Q: What are the two sequences?

A: The target is outer membrane protein assembly factor BamE from Candidatus Pelagibacteraceae: MNIFKKLTILMLIFFTTQCAYVDKEISKSQEKEKSILEQYLGKKSSSLKDRLGEPTNIIFNSPYKIYVYKKSQLIITCERRFYINPKKDIVEKFDSQNCINK

The starting binder is an antibody Fv: VH: EVQLVESGGGLVQPGGSLRLSCAASGFTSSNQISHWVRQAPGKGLEWVGALYNSGKTVYNSNLKSRFTISRDTSKNTVYLQMNSLRAEDTAVYYCARDDYEWDEFYTEYWGQGTLVTVSS VL: DIQMTQSPSSLSASVGDRVTITCRASESVLKFLSWYQQKPGKAPKLLIYNAKFLKSGVPSRFSGSGSGTDFTLTISSLQPEDFATYYCKQYYGDHSTFGQGTKVEIK

Folding the sequences together gives this model.
């Protein structure tokens, strides 16, 4: 195996290890996000306001009242949504997009 | 830089009252939860209570009748009013704040503590 | 209020030892438990939140596990700067409770 082939193999190994590292870090951040937001499941909507403050927007999309929390940084916007049963006034589910946890 | 500075500690007789202050500076978020935590000499940490961003206050059930947490948002200061003080209330009193940022939910800041001594 | 019981109350260990501290809640706190380190004359320092996530800047030799009522803090290889008192704190709901603490001393 000549020197050029050896260098190509080393470059491929480097790139694959960097991709695996990035994927692992993304998964850790998503797990943290889920773990943090789960604390609100089954709680009254006031628990969201007590800790997170007033929502950025409130959307009514049957069967839910949706509290939307947005935080912008330069090129990304973290958005968290909490889906509230309007009759029971409890948080039933959540989702989030573009939220990075350190 | 974020700073929390407690003040108002000192010597007080049993049955007396004392108001502690926690002055805050350097916070960039609008969502903060303030806590009071105390530690008797040589003992562990004891949560006293919290003031939520909404204005809701909650207390350690053993203390709630004698202690009140309040704030002055114009001075960025949180207070602990302690009444009917007892010898067992002797402790270092810390203020702490949870600062909720979009990229780190559980950022905590602590003051240096202020000593309250309840003695005849 | 939810009660938190730590064990042991104190332990002696040598540099390089694996140290394990446990915390038990009187009722389920799900995963809403944090671990703190406190050195004499200093305010507590947060190490771990939500049972297992390291606070930024905390060395990777610290780890946490557990859910519900039983939680563990582990120091995989004790360092000289780790001799301190450790506390768990539950924050399920709007009330918090500290454990009574575990003092880690040099052997």
């Amino acid at each position: 195996m000549n020197i050029f082939k050896k260098l190509t193999i080393l470059m491929l190994i480097f790139f694959t290890t960097q991709c695996a590292y990035v994927d692992k870090e993304i998964s850790k951040s998503q797990e943290k996000e889920k773990s943090i937001l789960e604390q609100y499941l089954g709680k009254k909507s006031s628990s969201l306001k007590d800790r997170l403050g007033e929502p950025t927007n409130i959307i009514f999309n049957s069967p839910y009242k949706i509290y939307v929390y947005k935080k912008s940084q330069l090129i990304i916007t973290c958005e968290r949504r909490f889906y509230i049963n309007p009759k029971k006034d409890i948080v039933e589910k959540f989702d989030s997009q573009n939220c990075i946890n350190k | 830089e974020v700073q929390l500075v407690e003040s108002g500690g000192g010597l007080v007789q049993p049955g007396g009252s004392l108001r502690l202050s926690c002055a805050a500076s350097g916070f960039t978020s609008s969502n903060q939860i303030s806590h009071w935590v105390r530690q008797a000499p040589g003992k562990g940490l004891e949560w006293v209570g919290a003031l939520y961003n909404s204005g809701k206050t909650v207390y350690n059930s053993n203390l709630k009748s004698r202690f009140t947490i309040s704030r002055d948002t114009s001075k960025n200061t949180v207070y602990l009013q302690m009444n009917s003080l007892r010898a067992e209330d002797t402790a270092v009193y810390y203020c702490a704040r949870d600062d909720y940022e979009w990229d780190e939910f559980y950022t905590e800041y602590w003051g240096q503590g202020t000593l309250v001594t309840v003695s005849s | 209020d939810i009660q938190m019981t730590q064990s042991p109350s104190s332990l002696s260990a040598s540099v390089g030892d694996r140290v394990t501290i446990t915390c038990r809640a009187s009722e389920s706190v799900l995963k809403f438990l944090s671990w703190y380190q406190q050195k004499p004359g200093k305010a507590p320092k947060l190490l771990i939140y939500n049972a297992k996530f390291l606070k930024s800047g905390v060395p990777s030799r610290f780890s946490g596990s557990g859910s519900g009522t039983d939680f563990t803090l582990t120091i995989s290889s004790l360092q000289p700067e780790d001799f301190a008192t450790y506390y768990c704190k539950q924050y399920y709901g709007d009330h918090s409770t500290f454990g009574q603490g575990t003092k880690v001393e040099i052997k």

Q: Where is the site?

A: It spans the target's helical stretches around K32 to Q39 and K49 to L52, strand residues including K71, Q73 and R80, and the tail at I100 to K102. Numbering is sequential along each chain, and residues without a heavy-chain or light-chain label are the target's. All structures and outcomes here are computed, not measured. Each variant is compared with the parent, the best design up to that point.

Q: Light-chain N50, in CDR-L2, hydrogen-bonds to the side chain and backbone of S35. What does N50Y do?

A: It is predicted to impair binding severely, and no reliable pose emerges. A tyrosine ring is probably too bulky so close to the helix.

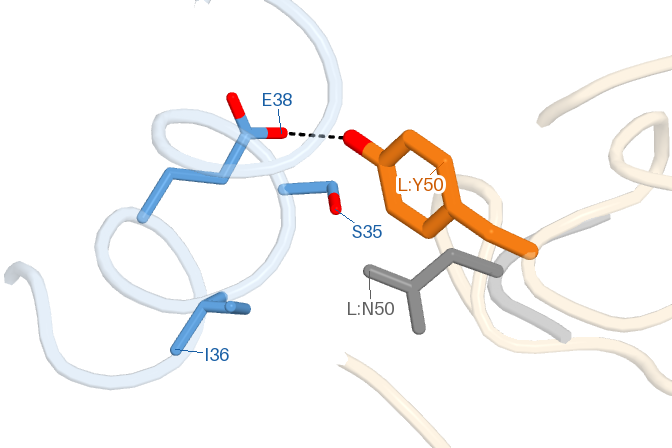
Light-chain N50Y near S35, I36 and E38, with the old side chain gray, the new one orange and target residues blue. Here and below, any dashes link polar atoms that lie close in one sampled model; the text goes by what most predictions agree on, which may be fewer bonds.

Q: Light-chain Y92, in CDR-L3, lies against K43 and hydrogen-bonds to it. What about Y92Q?

A: Predicted binding hardly changes. Glutamine makes a backbone hydrogen bond to K43, so the ring seems dispensable.

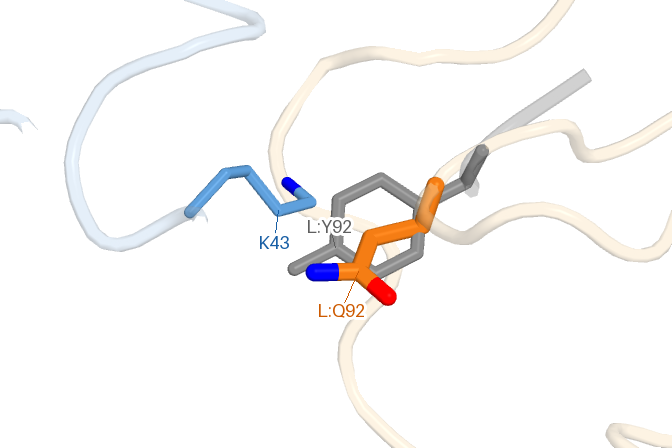
Light-chain Y92Q beside K43.

Q: Heavy-chain Y100, in CDR-H3, hydrogen-bonds to R51. How does Y100E fare?

A: This mutation is predicted to improve binding, and the variant becomes the parent. Glutamate forms salt bridges with K71 and R80 and a backbone hydrogen bond to K71. Heavy-chain D98 pairs with R51, heavy-chain W102 and E104 gain packing on the tail, and light-chain Y92 loses a hydrogen bond to K43. An acid suits these basic neighbors, but the gain may come from the loop resettling without the tyrosine.

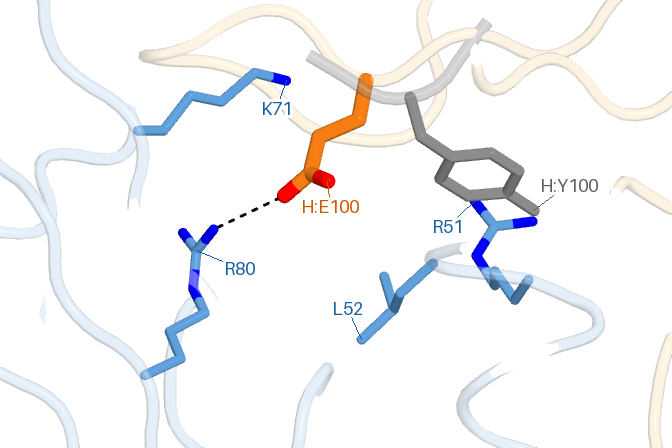
Heavy-chain Y100E with R51, L52, K71 and R80.

Q: Light-chain F53, in CDR-L2, rests on E31, K32 and S35. What happens with F53N?

A: The swap is predicted to impair binding greatly, leaving no dependable pose. A small polar amide probably cannot replace the ring's broad contact with the helix.

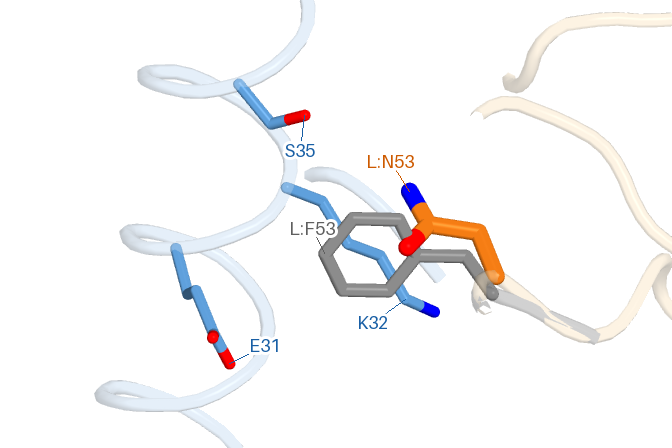
Light-chain F53N, laid onto the parent's pose, with E31, K32 and S35.

Q: Light-chain F32, in CDR-L1, packs against Q39. And F32V?

A: Valine is predicted to improve binding and is carried forward. It still meets Q39, while light-chain Y49 gains a hydrogen bond to K32, light-chain N50 packing on I36, and light-chain Y91 a backbone hydrogen bond to R51. Heavy-chain D98, E104 and Y106 lose interactions with R51, K102 and Q39, respectively. The smaller side chain may let the light chain sit closer.

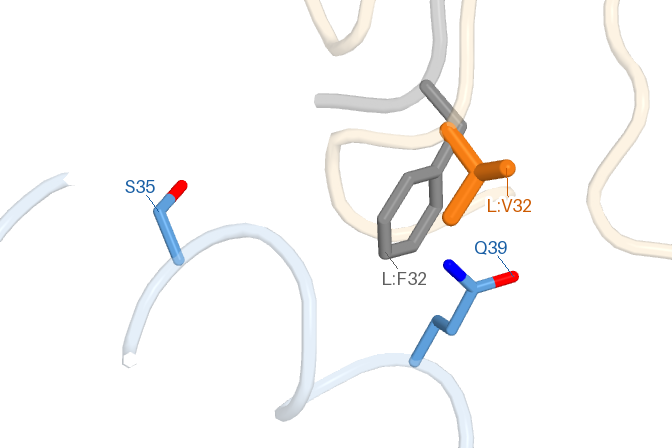
Light-chain F32V with S35 and Q39.

Q: Nearby, light-chain L30 only grazes E38 and Q39. What does L30R bring?

A: There is no real change in predicted binding. Arginine hydrogen-bonds to the backbone of E38 and L41, but such bonds at the rim may merely replace bonds to water.

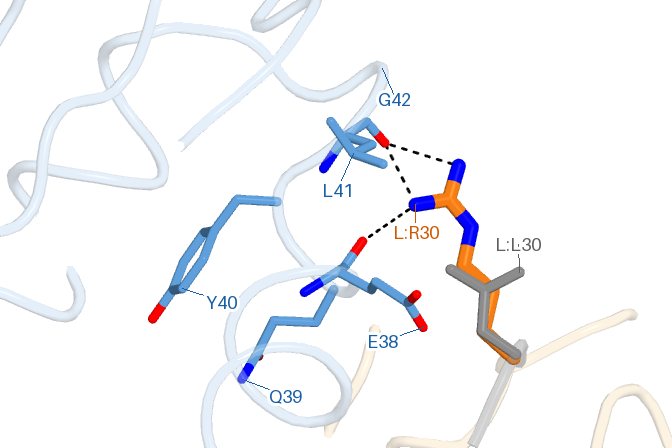
Light-chain L30R beside the stretch from E38 to G42.

Q: In the current parent's model, heavy-chain E100 just brushes L52. What follows from E100K?

A: Binding is expected to stay about level. Lysine scarcely reaches R51, and heavy-chain N53 loses a hydrogen bond to that residue's backbone. Since reversing the charge is tolerated, the earlier gain cannot safely be credited to salt bridges.

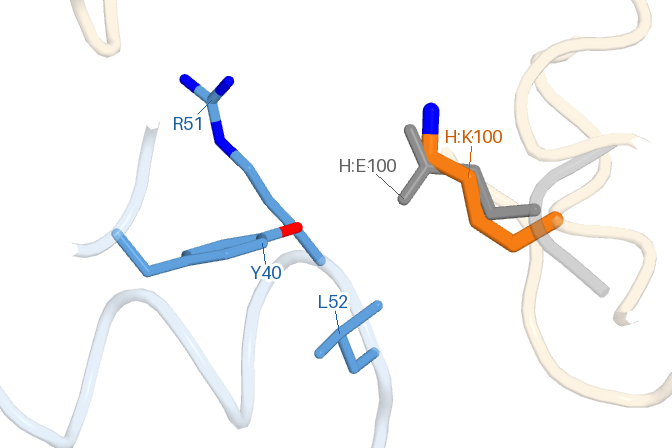
Heavy-chain E100K with Y40, R51 and L52.

Q: Heavy-chain N53, in CDR-H2, hydrogen-bonds to the backbone of D50 and R51. How about N53L?

A: The variant is predicted to improve binding, so it takes over as parent. Leucine keeps the backbone-to-backbone bond with D50 and packs on L52 and G53. Heavy-chain E104 regains K102, while heavy-chain N31 loses its bond to L52. Covering this nonpolar patch is probably worth more than the amide's hydrogen bonds.

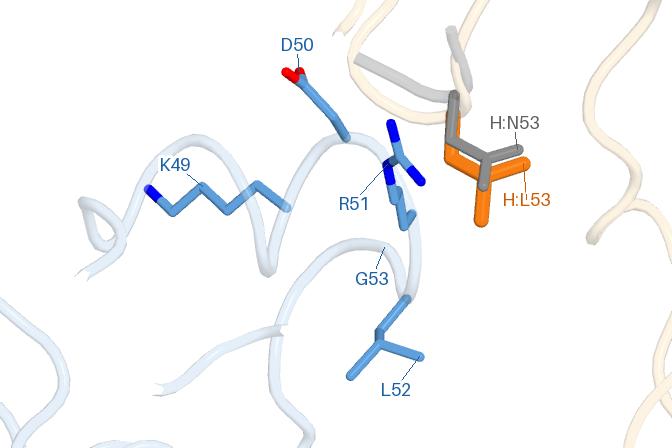
Heavy-chain N53L beside the stretch from K49 to G53.

Q: Light-chain S56, in CDR-L2, makes glancing contact with K102. What does S56W do?

A: It leaves predicted binding much as it was. Tryptophan finds no lasting contact, and heavy-chain E104 slips off K102. The position seems too peripheral to use a large ring.

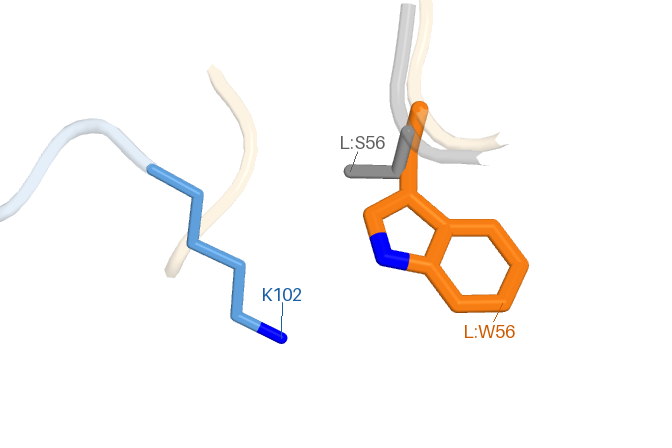
Light-chain S56W with K102.

Q: Light-chain L30 now lightly touches only Q39. What about L30H?

A: The prediction is essentially unchanged. Histidine has no stable target contact, although light-chain K31 gains a salt bridge with E38. This side chain appears to matter little.

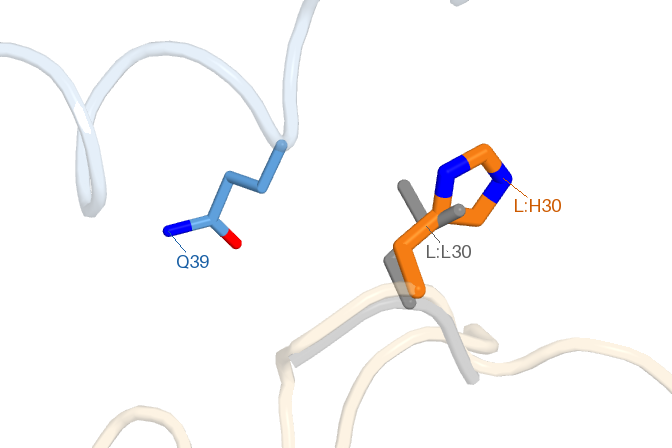
Light-chain L30H with Q39.

Q: Light-chain G93, in CDR-L3, hydrogen-bonds to R51 through its backbone. How does G93D compare?

A: The two are predicted to bind about equally. The backbone bond survives, light-chain D94 forms a salt bridge with R51, and heavy-chain L53 packs on R51. These additions do not explain the flat result.

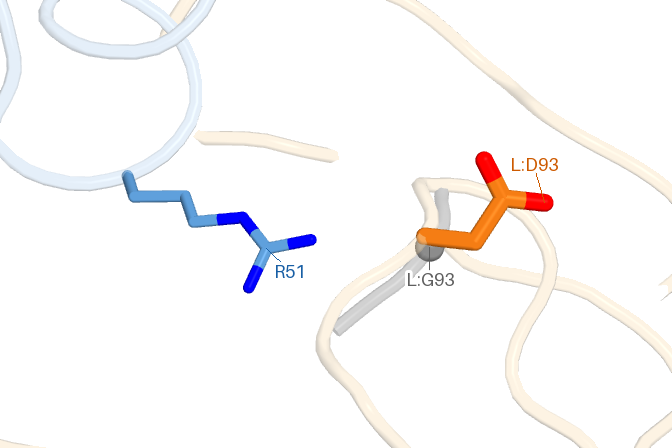
Light-chain G93D beside R51.

Q: Light-chain N50 now packs on I36 as well as hydrogen-bonding to S35. What happens with N50T?

A: Modelled binding holds roughly steady. Threonine packs on S35 without those hydrogen bonds. Heavy-chain E100 loses a salt bridge to K71, present in this parent, and heavy-chain E104 and light-chain F53 lose some packing. Taken with the tyrosine variant, this suggests that size matters more here than hydrogen bonding.

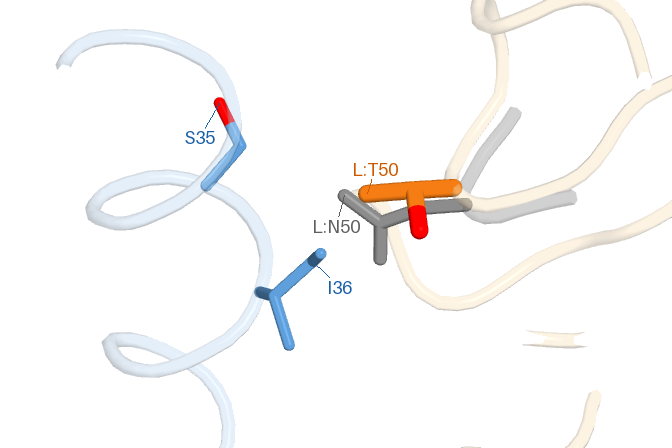
Light-chain N50T with S35 and I36.

Q: Heavy-chain D103, in CDR-H3, holds K102 by a salt bridge, packing and a backbone hydrogen bond. And D103L?

A: It is predicted to make little difference. Leucine only skims R80, I100 and N101. Heavy-chain Y106 regains its bond to Q39, while heavy-chain E100 loses K71 and heavy-chain E104 loses K102. The target's last residue may be too mobile to serve as an anchor.

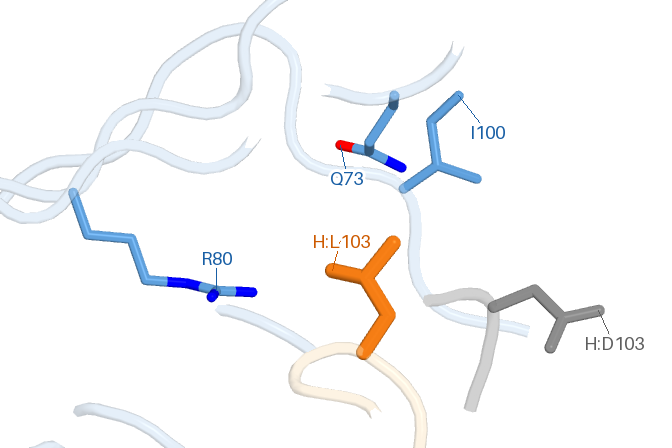
Heavy-chain D103L, with the old binder laid onto the new pose, near Q73, R80 and I100.

Q: Heavy-chain F105, in the same loop, sits against I36, L37 and R80. What does F105P do?

A: Predicted binding stays close to the parent's. Proline retains only I36, and light-chain F53 loses its own contact there. A smaller nonpolar residue on I36 may be enough.

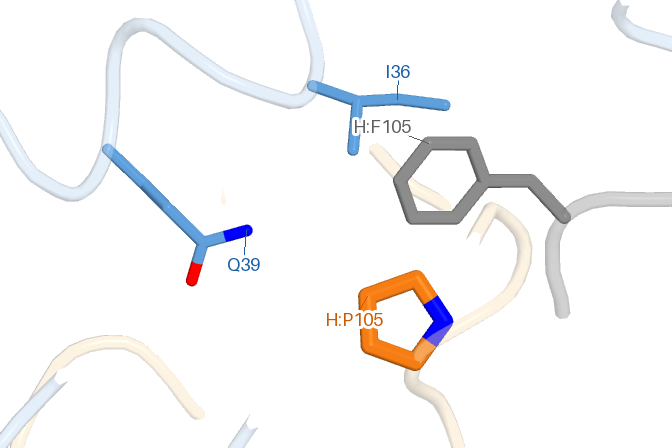
Heavy-chain F105P, with the old binder laid onto the new pose, near I36 and Q39.

Q: Heavy-chain L53 covers L52 and G53 and shares a backbone bond with D50. What about L53I?

A: No appreciable shift in binding is predicted. Isoleucine keeps those contacts and adds R51, while heavy-chain E104 leaves K102. Either aliphatic shape seems to suit the patch.

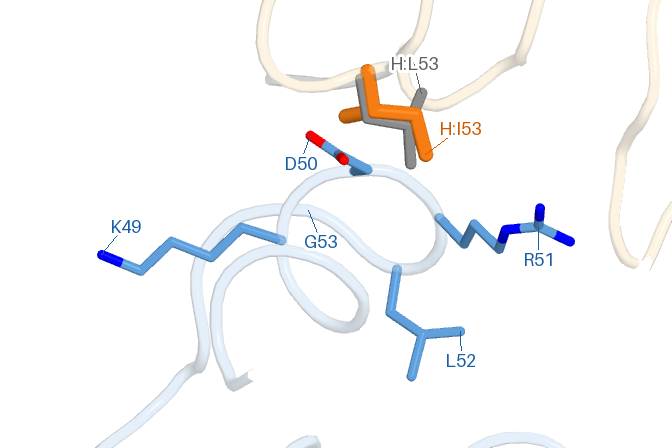
Heavy-chain L53I beside the stretch from K49 to G53.

Q: Returning to heavy-chain F105, on I36, L37 and R80, how does F105I fare?

A: It comes out about even in predicted binding. Isoleucine packs on I36, R80 and N101 and makes a backbone hydrogen bond to N101; heavy-chain E104 loses K102. As with proline, aromaticity looks unnecessary.

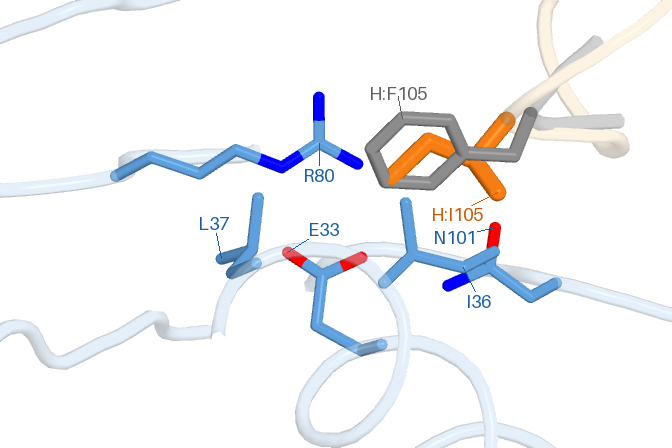
Heavy-chain F105I with E33, I36, L37, R80 and N101.

Q: Heavy-chain E101, in CDR-H3, makes a backbone hydrogen bond to K71. What does E101D change?

A: Very little, as far as predicted binding goes. Aspartate is only marginally in contact with K71, and heavy-chain E104 loses K102, so neither interaction appears essential.

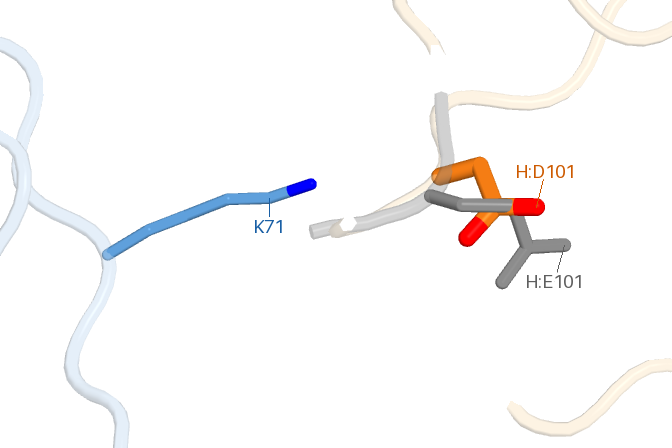
Heavy-chain E101D with K71.

Q: Light-chain S56 sits just within reach of K102. What about S56N?

A: The effect on predicted binding is negligible. Like tryptophan, asparagine makes no persistent contact, and heavy-chain E104 comes off K102.

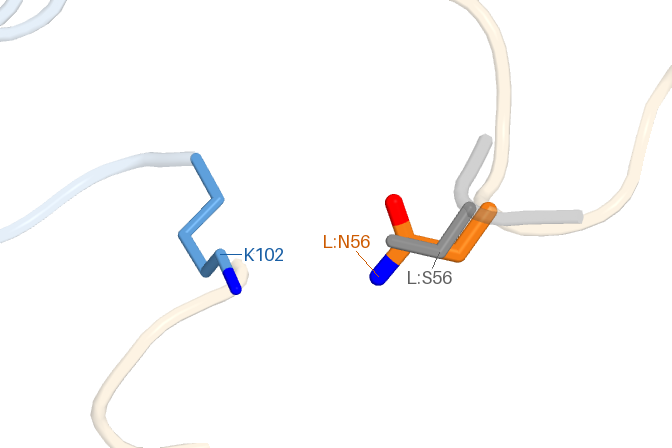
Light-chain S56N with K102.

Q: Which design is best overall?

A: The one with heavy-chain N53L/Y100E and light-chain F32V. It is predicted to improve binding greatly over the start, and its interface is modelled with confidence: VH: EVQLVESGGGLVQPGGSLRLSCAASGFTSSNQISHWVRQAPGKGLEWVGALYLSGKTVYNSNLKSRFTISRDTSKNTVYLQMNSLRAEDTAVYYCARDDEEWDEFYTEYWGQGTLVTVSS VL: DIQMTQSPSSLSASVGDRVTITCRASESVLKVLSWYQQKPGKAPKLLIYNAKFLKSGVPSRFSGSGSGTDFTLTISSLQPEDFATYYCKQYYGDHSTFGQGTKVEIK

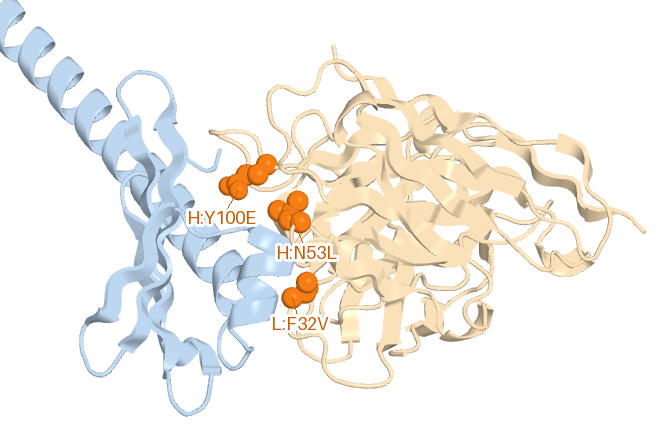
The final complex, with the target pale blue, the binder pale orange and side chains that differ from the start as orange spheres.

Q: What does this target want from a binder?

A: Along the helix at K32 to Q39, the predictions favor a ring at light-chain 53, a compact residue at light-chain 50, and valine over phenylalanine at light-chain 32. They favor leucine or isoleucine at heavy-chain 53, over L52 and G53. Heavy-chain 100 does better with glutamate than tyrosine, though its charge seems secondary, and heavy-chain 105 accepts varied nonpolar residues against I36.

Heavy-chain Y52, S54 and K56 surround D50, and heavy-chain W102 packs on Q73 and I100, but no variant tests them. Light-chain 30 and 56 and the contacts with K102 appear to offer little. The changes the predictions most clearly advise against are a bulky ring at light-chain 50 and a small polar replacement for light-chain F53.